# Nanobody Variants Against Bacterial 7,8-Dihydroneopterin Aldolase

## Target and site

The target was a bacterial 7,8-dihydroneopterin aldolase, an enzyme of folate biosynthesis; the sequence may be one domain of it.

Target sequence: MTKARRLGARPAEAQDEILIQGIRIPCALGVTATERKMRRPVLVDLELGLDLERAGITDRLSDTVDYGAVYQVVEEVANQRDYRLVESLCEEIIEAIFDAFPVDEIQITARKFAPLAGSVEHTGVRLRRYRSV

The site combined helical residues (A69, Q72, V73, E76, V77, N79, Q80, E92, E95, A96, F98, D99, A100) with loop residues (R81, F101, P102, R131). Acidic side chains (E76, E92, E95, D99) therefore lay close to small or nonpolar ones, with R81 and R131 as the basic exceptions.

The binder was a nanobody, numbered sequentially along the chain shown.

Starting binder sequence: QVQLQESGGGLVQAGGSLRLSCAASGTTVSDYNMGWYRQAPGKQREWVAGITNKGSINYADFVKGRFTISRDNAKNTVFLQMNSLKPEDTAVYYCNRYLTVGLIQYRPWGKGTQVTVSS

In CDR1, binder Y32 touched target Q80, R81 and E92, while N33 hydrogen-bonded to E76. In CDR2, N53 hydrogen-bonded to the backbone of Q80. CDR3 supplied the rest: L99, T100 and V101 along Q72, E76 and V77, then I104, Y106 and R107 near Q80, D99 and A100.

Every structure and ranking below was computed by a prediction model; none has been tested in the laboratory.

## Y32R

Replacing Y32 in CDR1 with arginine gave a variant that was predicted to bind better than the start, and it became the running best. Y32 had packed on target Q80, R81 and E92 and hydrogen-bonded to R81 and E92. R32 instead formed salt bridges with E92 and E95. A positive charge probably suits this acidic patch better than a neutral ring beside R81. The pose also shifted, bringing binder R97 into a salt bridge with D99 and the backbones of Q105 and Y106 into hydrogen bonds with D99.

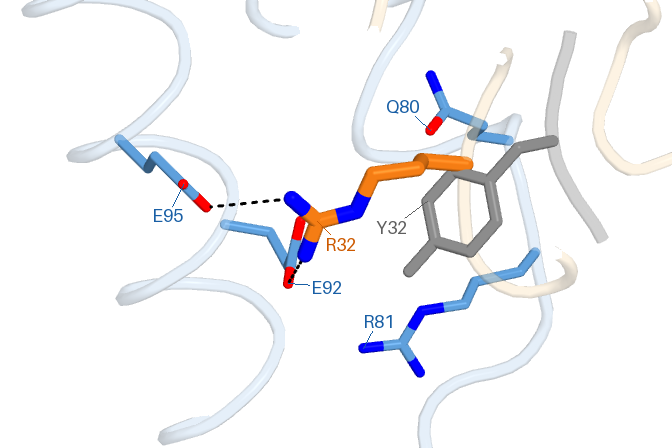
Close-up of Y32R with target residues Q80, R81, E92 and E95; the old side chain is gray, the new one orange and the target's residues blue. In every panel, a dashed line is a polar contact in that particular model; the discussion ignores those that don't recur across predictions.

## Y106W

The replacement of Y106 in CDR3 with tryptophan ranked worse in the predictions, so the running best kept its tyrosine. Y106 packed on target D99, A100, F101 and P102 and shared a backbone hydrogen bond with D99. W106 kept all of these contacts, but nearby I104 lost its packing on D99 and Q105 its backbone bond there. The larger ring system may have fitted less comfortably beside its neighbors.

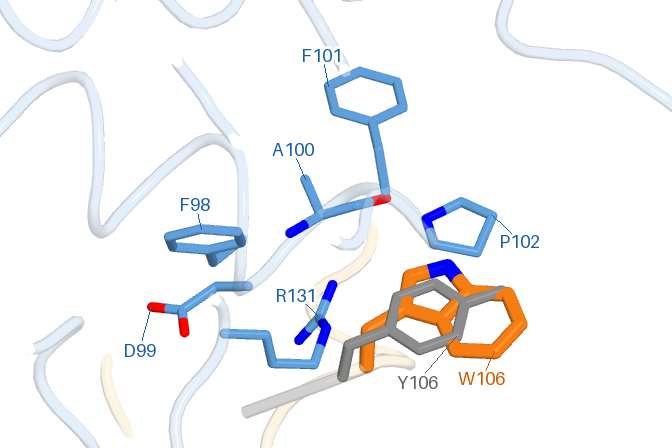
Close-up of Y106W with target residues F98, D99, A100, F101, P102 and R131.

## R107K

With lysine in place of R107 in CDR3, predicted affinity fell sharply, and the replacement was not kept. R107 had formed salt bridges with target E95 and D99. Lysine carries the same charge, yet the model could not settle on a placement for this variant. Charge alone was apparently not enough here; arginine's broader charged group, which can form more hydrogen bonds, may matter between two acids.

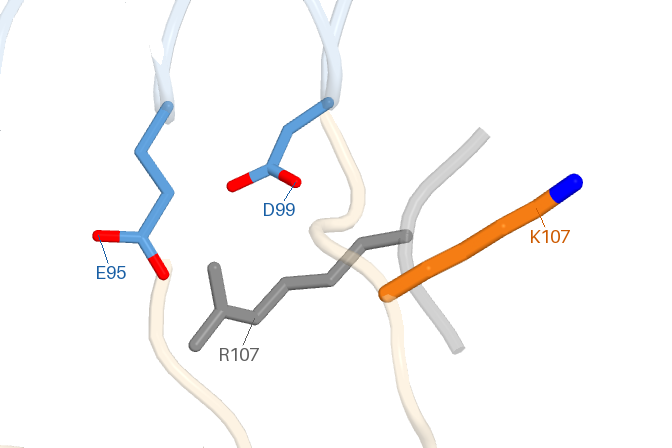
Close-up of R107K, the variant laid onto the earlier design's pose, with target residues E95 and D99.

## Y106L

Leucine at position 106 was computed to be strongly unfavorable, and the running best was unchanged. The tyrosine's packing across D99, A100, F101 and P102 shrank to contact with D99 alone, and the backbone bond to D99 disappeared. Binder Q105 and R107 also lost contacts with D99, although I104 gained packing on A100. A smaller side chain without an aromatic ring probably covered this surface poorly.

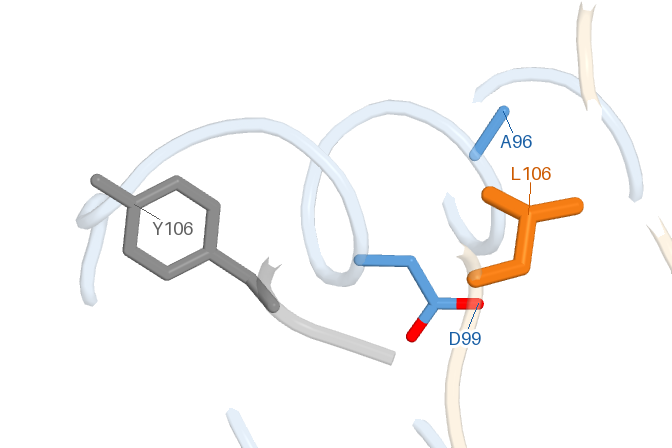
Close-up of Y106L, the old binder laid onto the new pose, with target residues A96 and D99.

## Y106G

Glycine at the same position also ranked far worse, and Y106 stayed. G106 kept the backbone hydrogen bond with target D99 and added one from its own backbone to R131, but all of the tyrosine's packing was gone. Further along CDR3, L99 lost its packing on V73, and V101 its contacts with E76. The backbone bonds evidently did not make up for the missing side chain in the prediction.

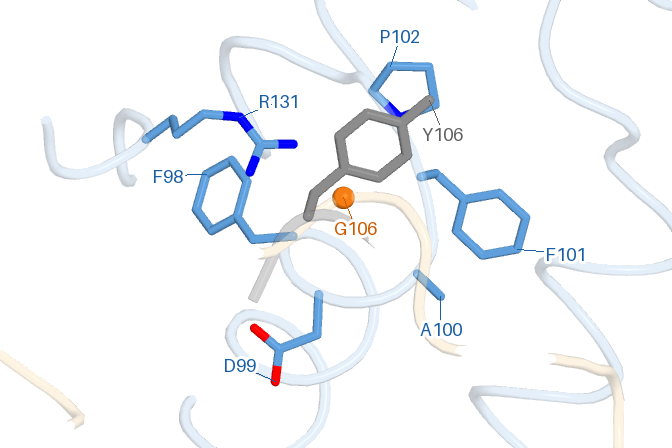
Close-up of Y106G with target residues F98, D99, A100, F101, P102 and R131.

## R32S

Exchanging R32 for serine was predicted to make binding far worse, so the arginine was retained. The salt bridges to target E92 and E95 vanished, leaving S32 only slight contact with Q80. The pose shifted and binder R97 took over both acids, but it gave up D99 in doing so. Serine is short and uncharged, which probably left the acidic patch less well answered overall.

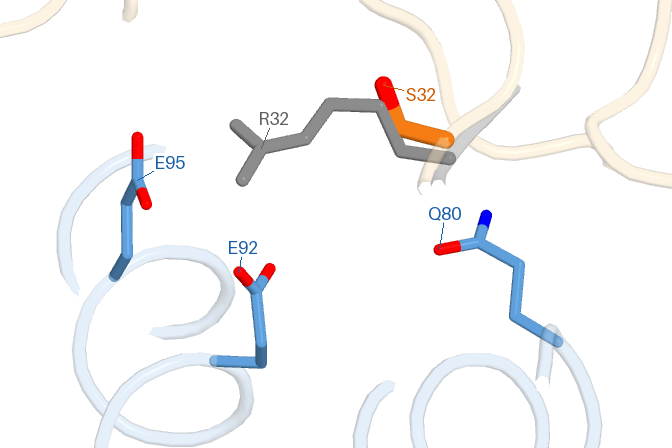
Close-up of R32S with target residues Q80, E92 and E95.

## Y106M

Methionine in place of Y106 brought another large fall in predicted affinity, and the running best stood. The model offered no dependable placement, so there were no new contacts to weigh against the tyrosine's packing on D99, A100, F101 and P102. Methionine is nonpolar and flexible but not aromatic, and that may be why it could not stand in for tyrosine.

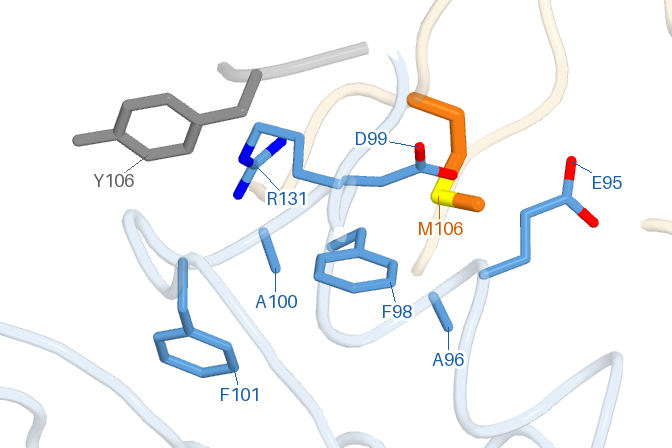
Close-up of Y106M, the variant laid onto the earlier design's pose, with target residues E95, A96, F98, D99, A100, F101 and R131.

## R32N, R97E and I104V

These three replacements, made together, ranked far worse and were not carried forward. In the running best, R32 bridged target E92 and E95, R97 bridged D99, and I104 packed on D99. The variant had no reliable pose. Two positive charges facing an acidic surface were removed and a negative one was added, which plausibly introduced repulsion, but the shares of the three changes cannot be separated.

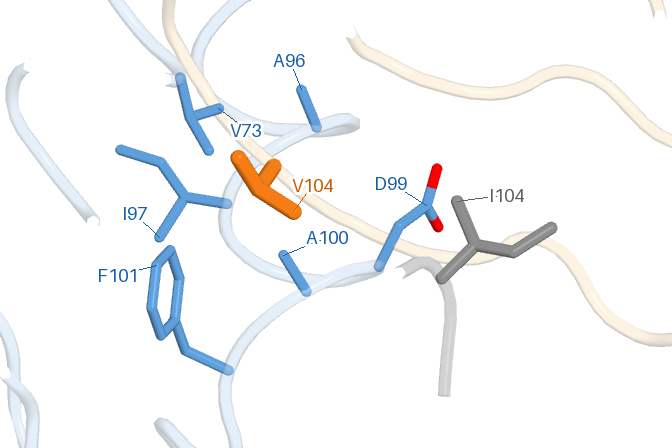
Close-up of I104V, the variant laid onto the earlier design's pose, with target residues V73, A96, I97, D99, A100 and F101.

## I104L

Leucine for I104 in CDR3 was predicted to bind better, and this variant became the running best. The gain did not come with an obvious local contact: I104 had packed on target D99, whereas L104 held no steady contact at all. Elsewhere, R97 gained a salt bridge with E92 and packing on A96 and D99, while N33 lost its bond to E76 and L99 its packing on V73 and E76. With gains and losses so mixed, the contacts do not explain the improvement.

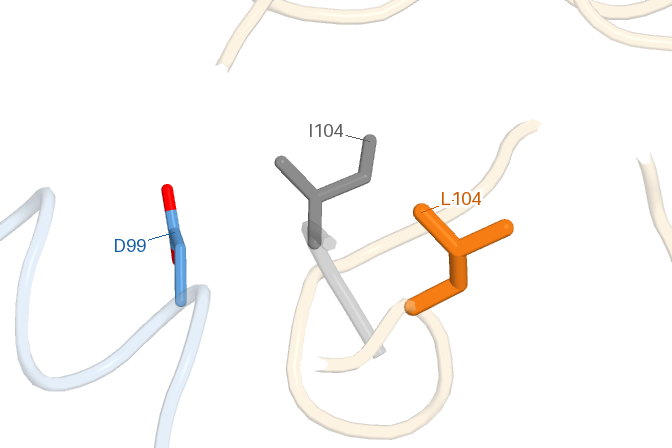
Close-up of I104L with target residue D99.

## R97S, L99I and L103M

This trio of CDR3 replacements was computed to be highly unfavorable, and the running best remained in place. R97 had bridged target E92 and D99, L99 had sat loosely near V73, E76, V77, A96 and A100, and L103 had shared a backbone hydrogen bond with A100. The variant's placement was unreliable. Losing the charge of R97 beside two acids is a plausible contributor, though no single replacement can be blamed.

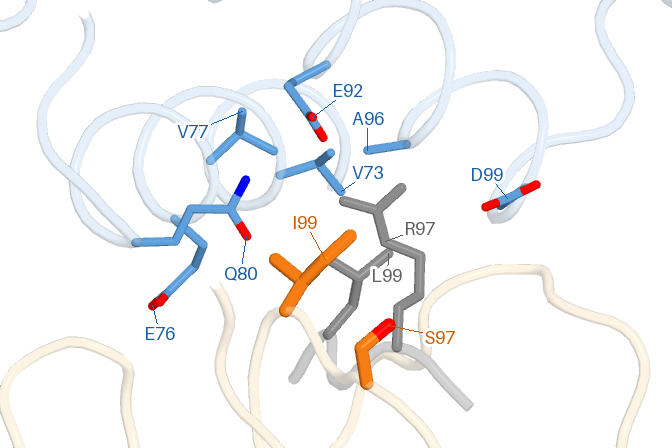
Close-up of R97S and L99I with target residues V73, E76, V77, Q80, E92, A96 and D99.

## T100I

Isoleucine at T100 in CDR3 ranked far worse, so threonine was kept. T100 had hydrogen-bonded through its side chain to target Q72 and E76, through its backbone to E76, and had packed on E76. No trustworthy pose emerged for I100. Its nonpolar side chain cannot form those side-chain hydrogen bonds, which may have counted against it in this version of the binder.

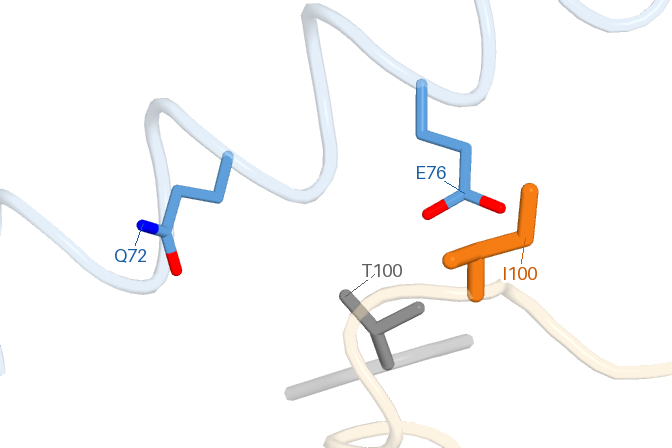
Close-up of T100I with target residues Q72 and E76.

## L99H

Histidine in place of L99 led to a large drop in predicted affinity, and the leucine stayed. L99 had made only light contact with target V73, E76, V77, A96 and A100. H99 packed on A96 and D99 and hydrogen-bonded to D99, so it had more definite contacts than its predecessor. R97, meanwhile, exchanged E92 for E95. The polar ring may have suited the nonpolar part of this surface less well, but the contacts alone would not have foretold so large a fall.

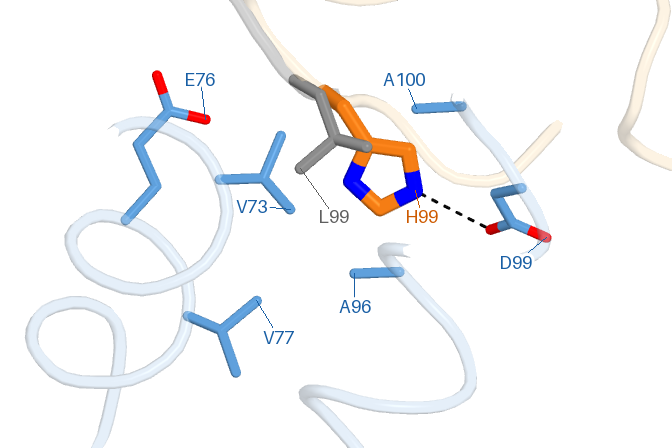
Close-up of L99H with target residues V73, E76, V77, A96, D99 and A100.

## L103I

Isoleucine at L103 in CDR3 was predicted to bind worse, and the running best was unchanged. L103 had shared a backbone hydrogen bond with target A100; I103 lost it and only grazed D99 and A100. Y106 gained packing on both of those residues. The missing backbone bond may account for part of the decline.

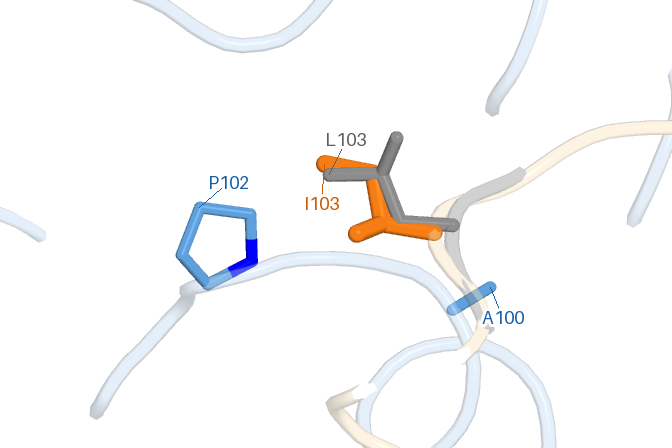
Close-up of L103I with target residues A100 and P102.

## D31W, T100I and G102Y

In combination, these replacements ranked far worse, and none was retained. W31 kept its packing on target R81 but lost D31's backbone bond to it. I100 kept the backbone bond to E76 without the side-chain bonds to Q72 and E76. Y102 was more active than glycine, packing on A69 and bonding to Q72. The pose shifted, and R97 exchanged E92 for E95. The result belongs to the combination, and the new tyrosine contacts did not rescue it.

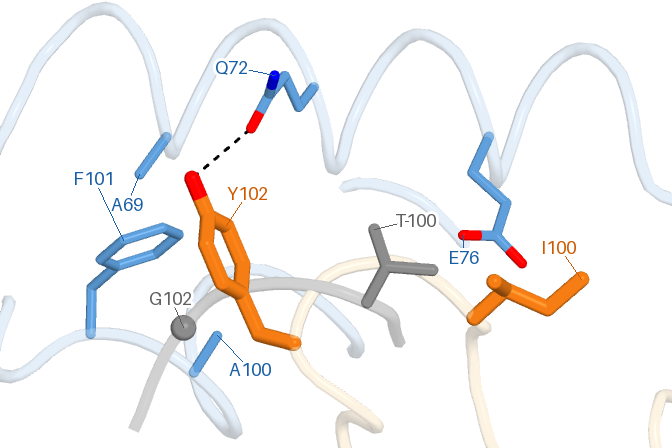
Close-up of T100I and G102Y with target residues A69, Q72, E76, A100 and F101.

## N53S, G102Y and L103N

Together, these three replacements raised predicted affinity, and the variant became the running best. In CDR2, S53 touched target Q80 and R81 more lightly than N53 had. In CDR3, Y102 packed on A69, V73, A100 and F101, where glycine had made only marginal contact, while N103 lost the backbone bond to A100. D31 gained a salt bridge with R81 and N33 a bond to E76, but R97 lost its contacts with D99. The broad packing of Y102 is the likeliest benefit, though no variant isolated it.

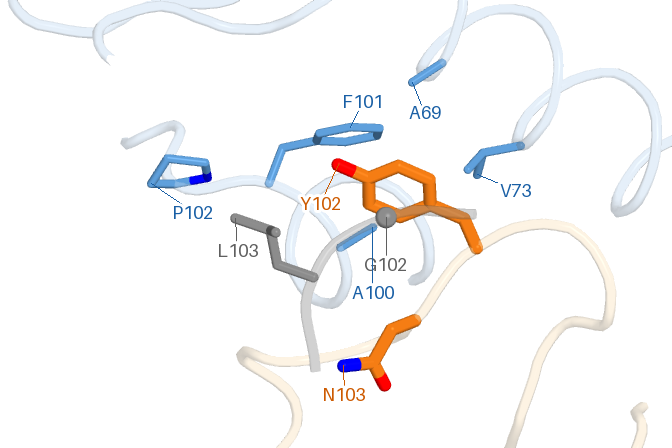
Close-up of G102Y and L103N with target residues A69, V73, A100, F101 and P102.

## D31W

Tryptophan at D31 in CDR1, now tried alone, left the predicted ranking about the same, and the running best kept D31. The aspartate had packed on target R81, bridged it and bonded to it through its backbone; W31 retained only the packing. Q105 also lost its bond to the backbone of A100. Aromatic contact with R81 may have offset the lost charge pairing.

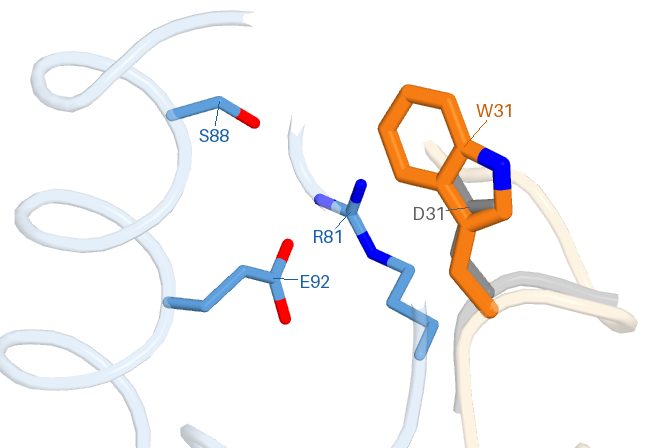
Close-up of D31W with target residues R81, S88 and E92.

## T100I with Y102 present

Isoleucine at T100 was level with the running best this time, and threonine was retained. I100 preserved the backbone bond to target E76 and replaced the side-chain bond with packing on the same residue. That exchange appears to have been neutral here, unlike the steep fall before the preceding three-part change.

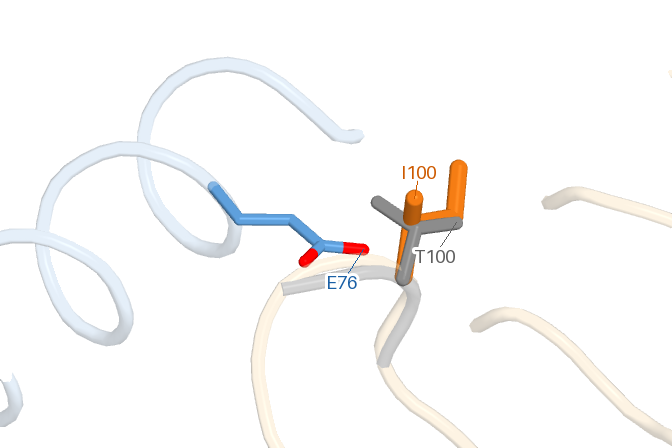
Close-up of T100I with target residue E76.

## S53Q

Glutamine for S53 in CDR2 made essentially no difference to predicted binding, and serine stayed. S53 had lightly touched target Q80 and R81. The longer Q53 packed on Q80, but D31 lost its salt bridge with R81, a trade that may explain the even result.

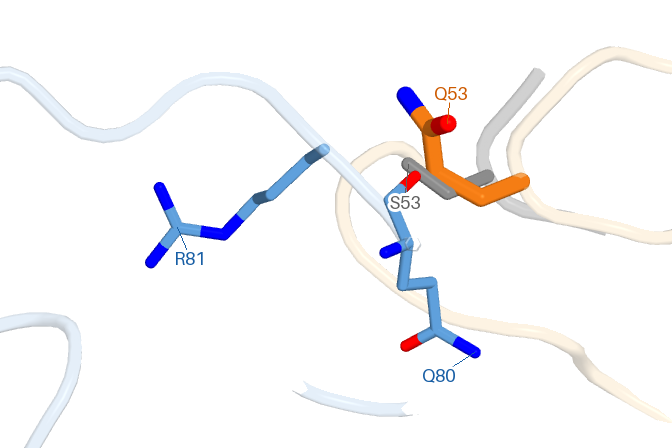
Close-up of S53Q with target residues Q80 and R81.

## The final design

The overall best was the variant that introduced S53, Y102 and N103, on top of R32 and L104. It ranked far better than the start in the predictions.

Final binder sequence: QVQLQESGGGLVQAGGSLRLSCAASGTTVSDRNMGWYRQAPGKQREWVAGITSKGSINYADFVKGRFTISRDNAKNTVFLQMNSLKPEDTAVYYCNRYLTVYNLQYRPWGKGTQVTVSS

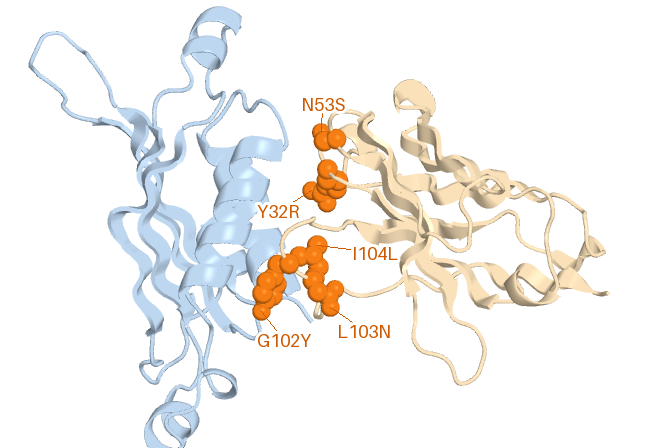
The whole final complex, with the target pale blue, the binder pale orange and the side chains that differ from the start shown as orange spheres.

## What this target wants from a binder

The predictions favor positive charge against the acidic patch. R32 and R97 both bridged target E92 and E95 in the final model, and R107 bridged E95 and D99. Serine at 32 and lysine at 107 each ranked far worse, so position 107 seems to need arginine itself. The case for R97 is weaker, because it was replaced only in combinations.

Position 106 favors tyrosine, which covered D99, A100, F101 and P102. Tryptophan ranked worse, and leucine, glycine and methionine far worse. Tyrosine at 102 probably helps by packing on A69, V73, A100 and F101, but it appeared in one successful and one failed combination. Leucine is the better-supported choice at 99, near V73, E76 and V77, and also at 104, although the contacts do not explain that preference.

Other positions look more tolerant or depend on their surroundings. Threonine and isoleucine at 100 were equivalent in the final background but not earlier, while changes at 31 and 53 had little effect there. At 103, isoleucine ranked worse than leucine, and asparagine was accepted only alongside other changes. What the predictions advise against is removing arginines that face the acids, trimming Y106, or placing a polar ring at 99.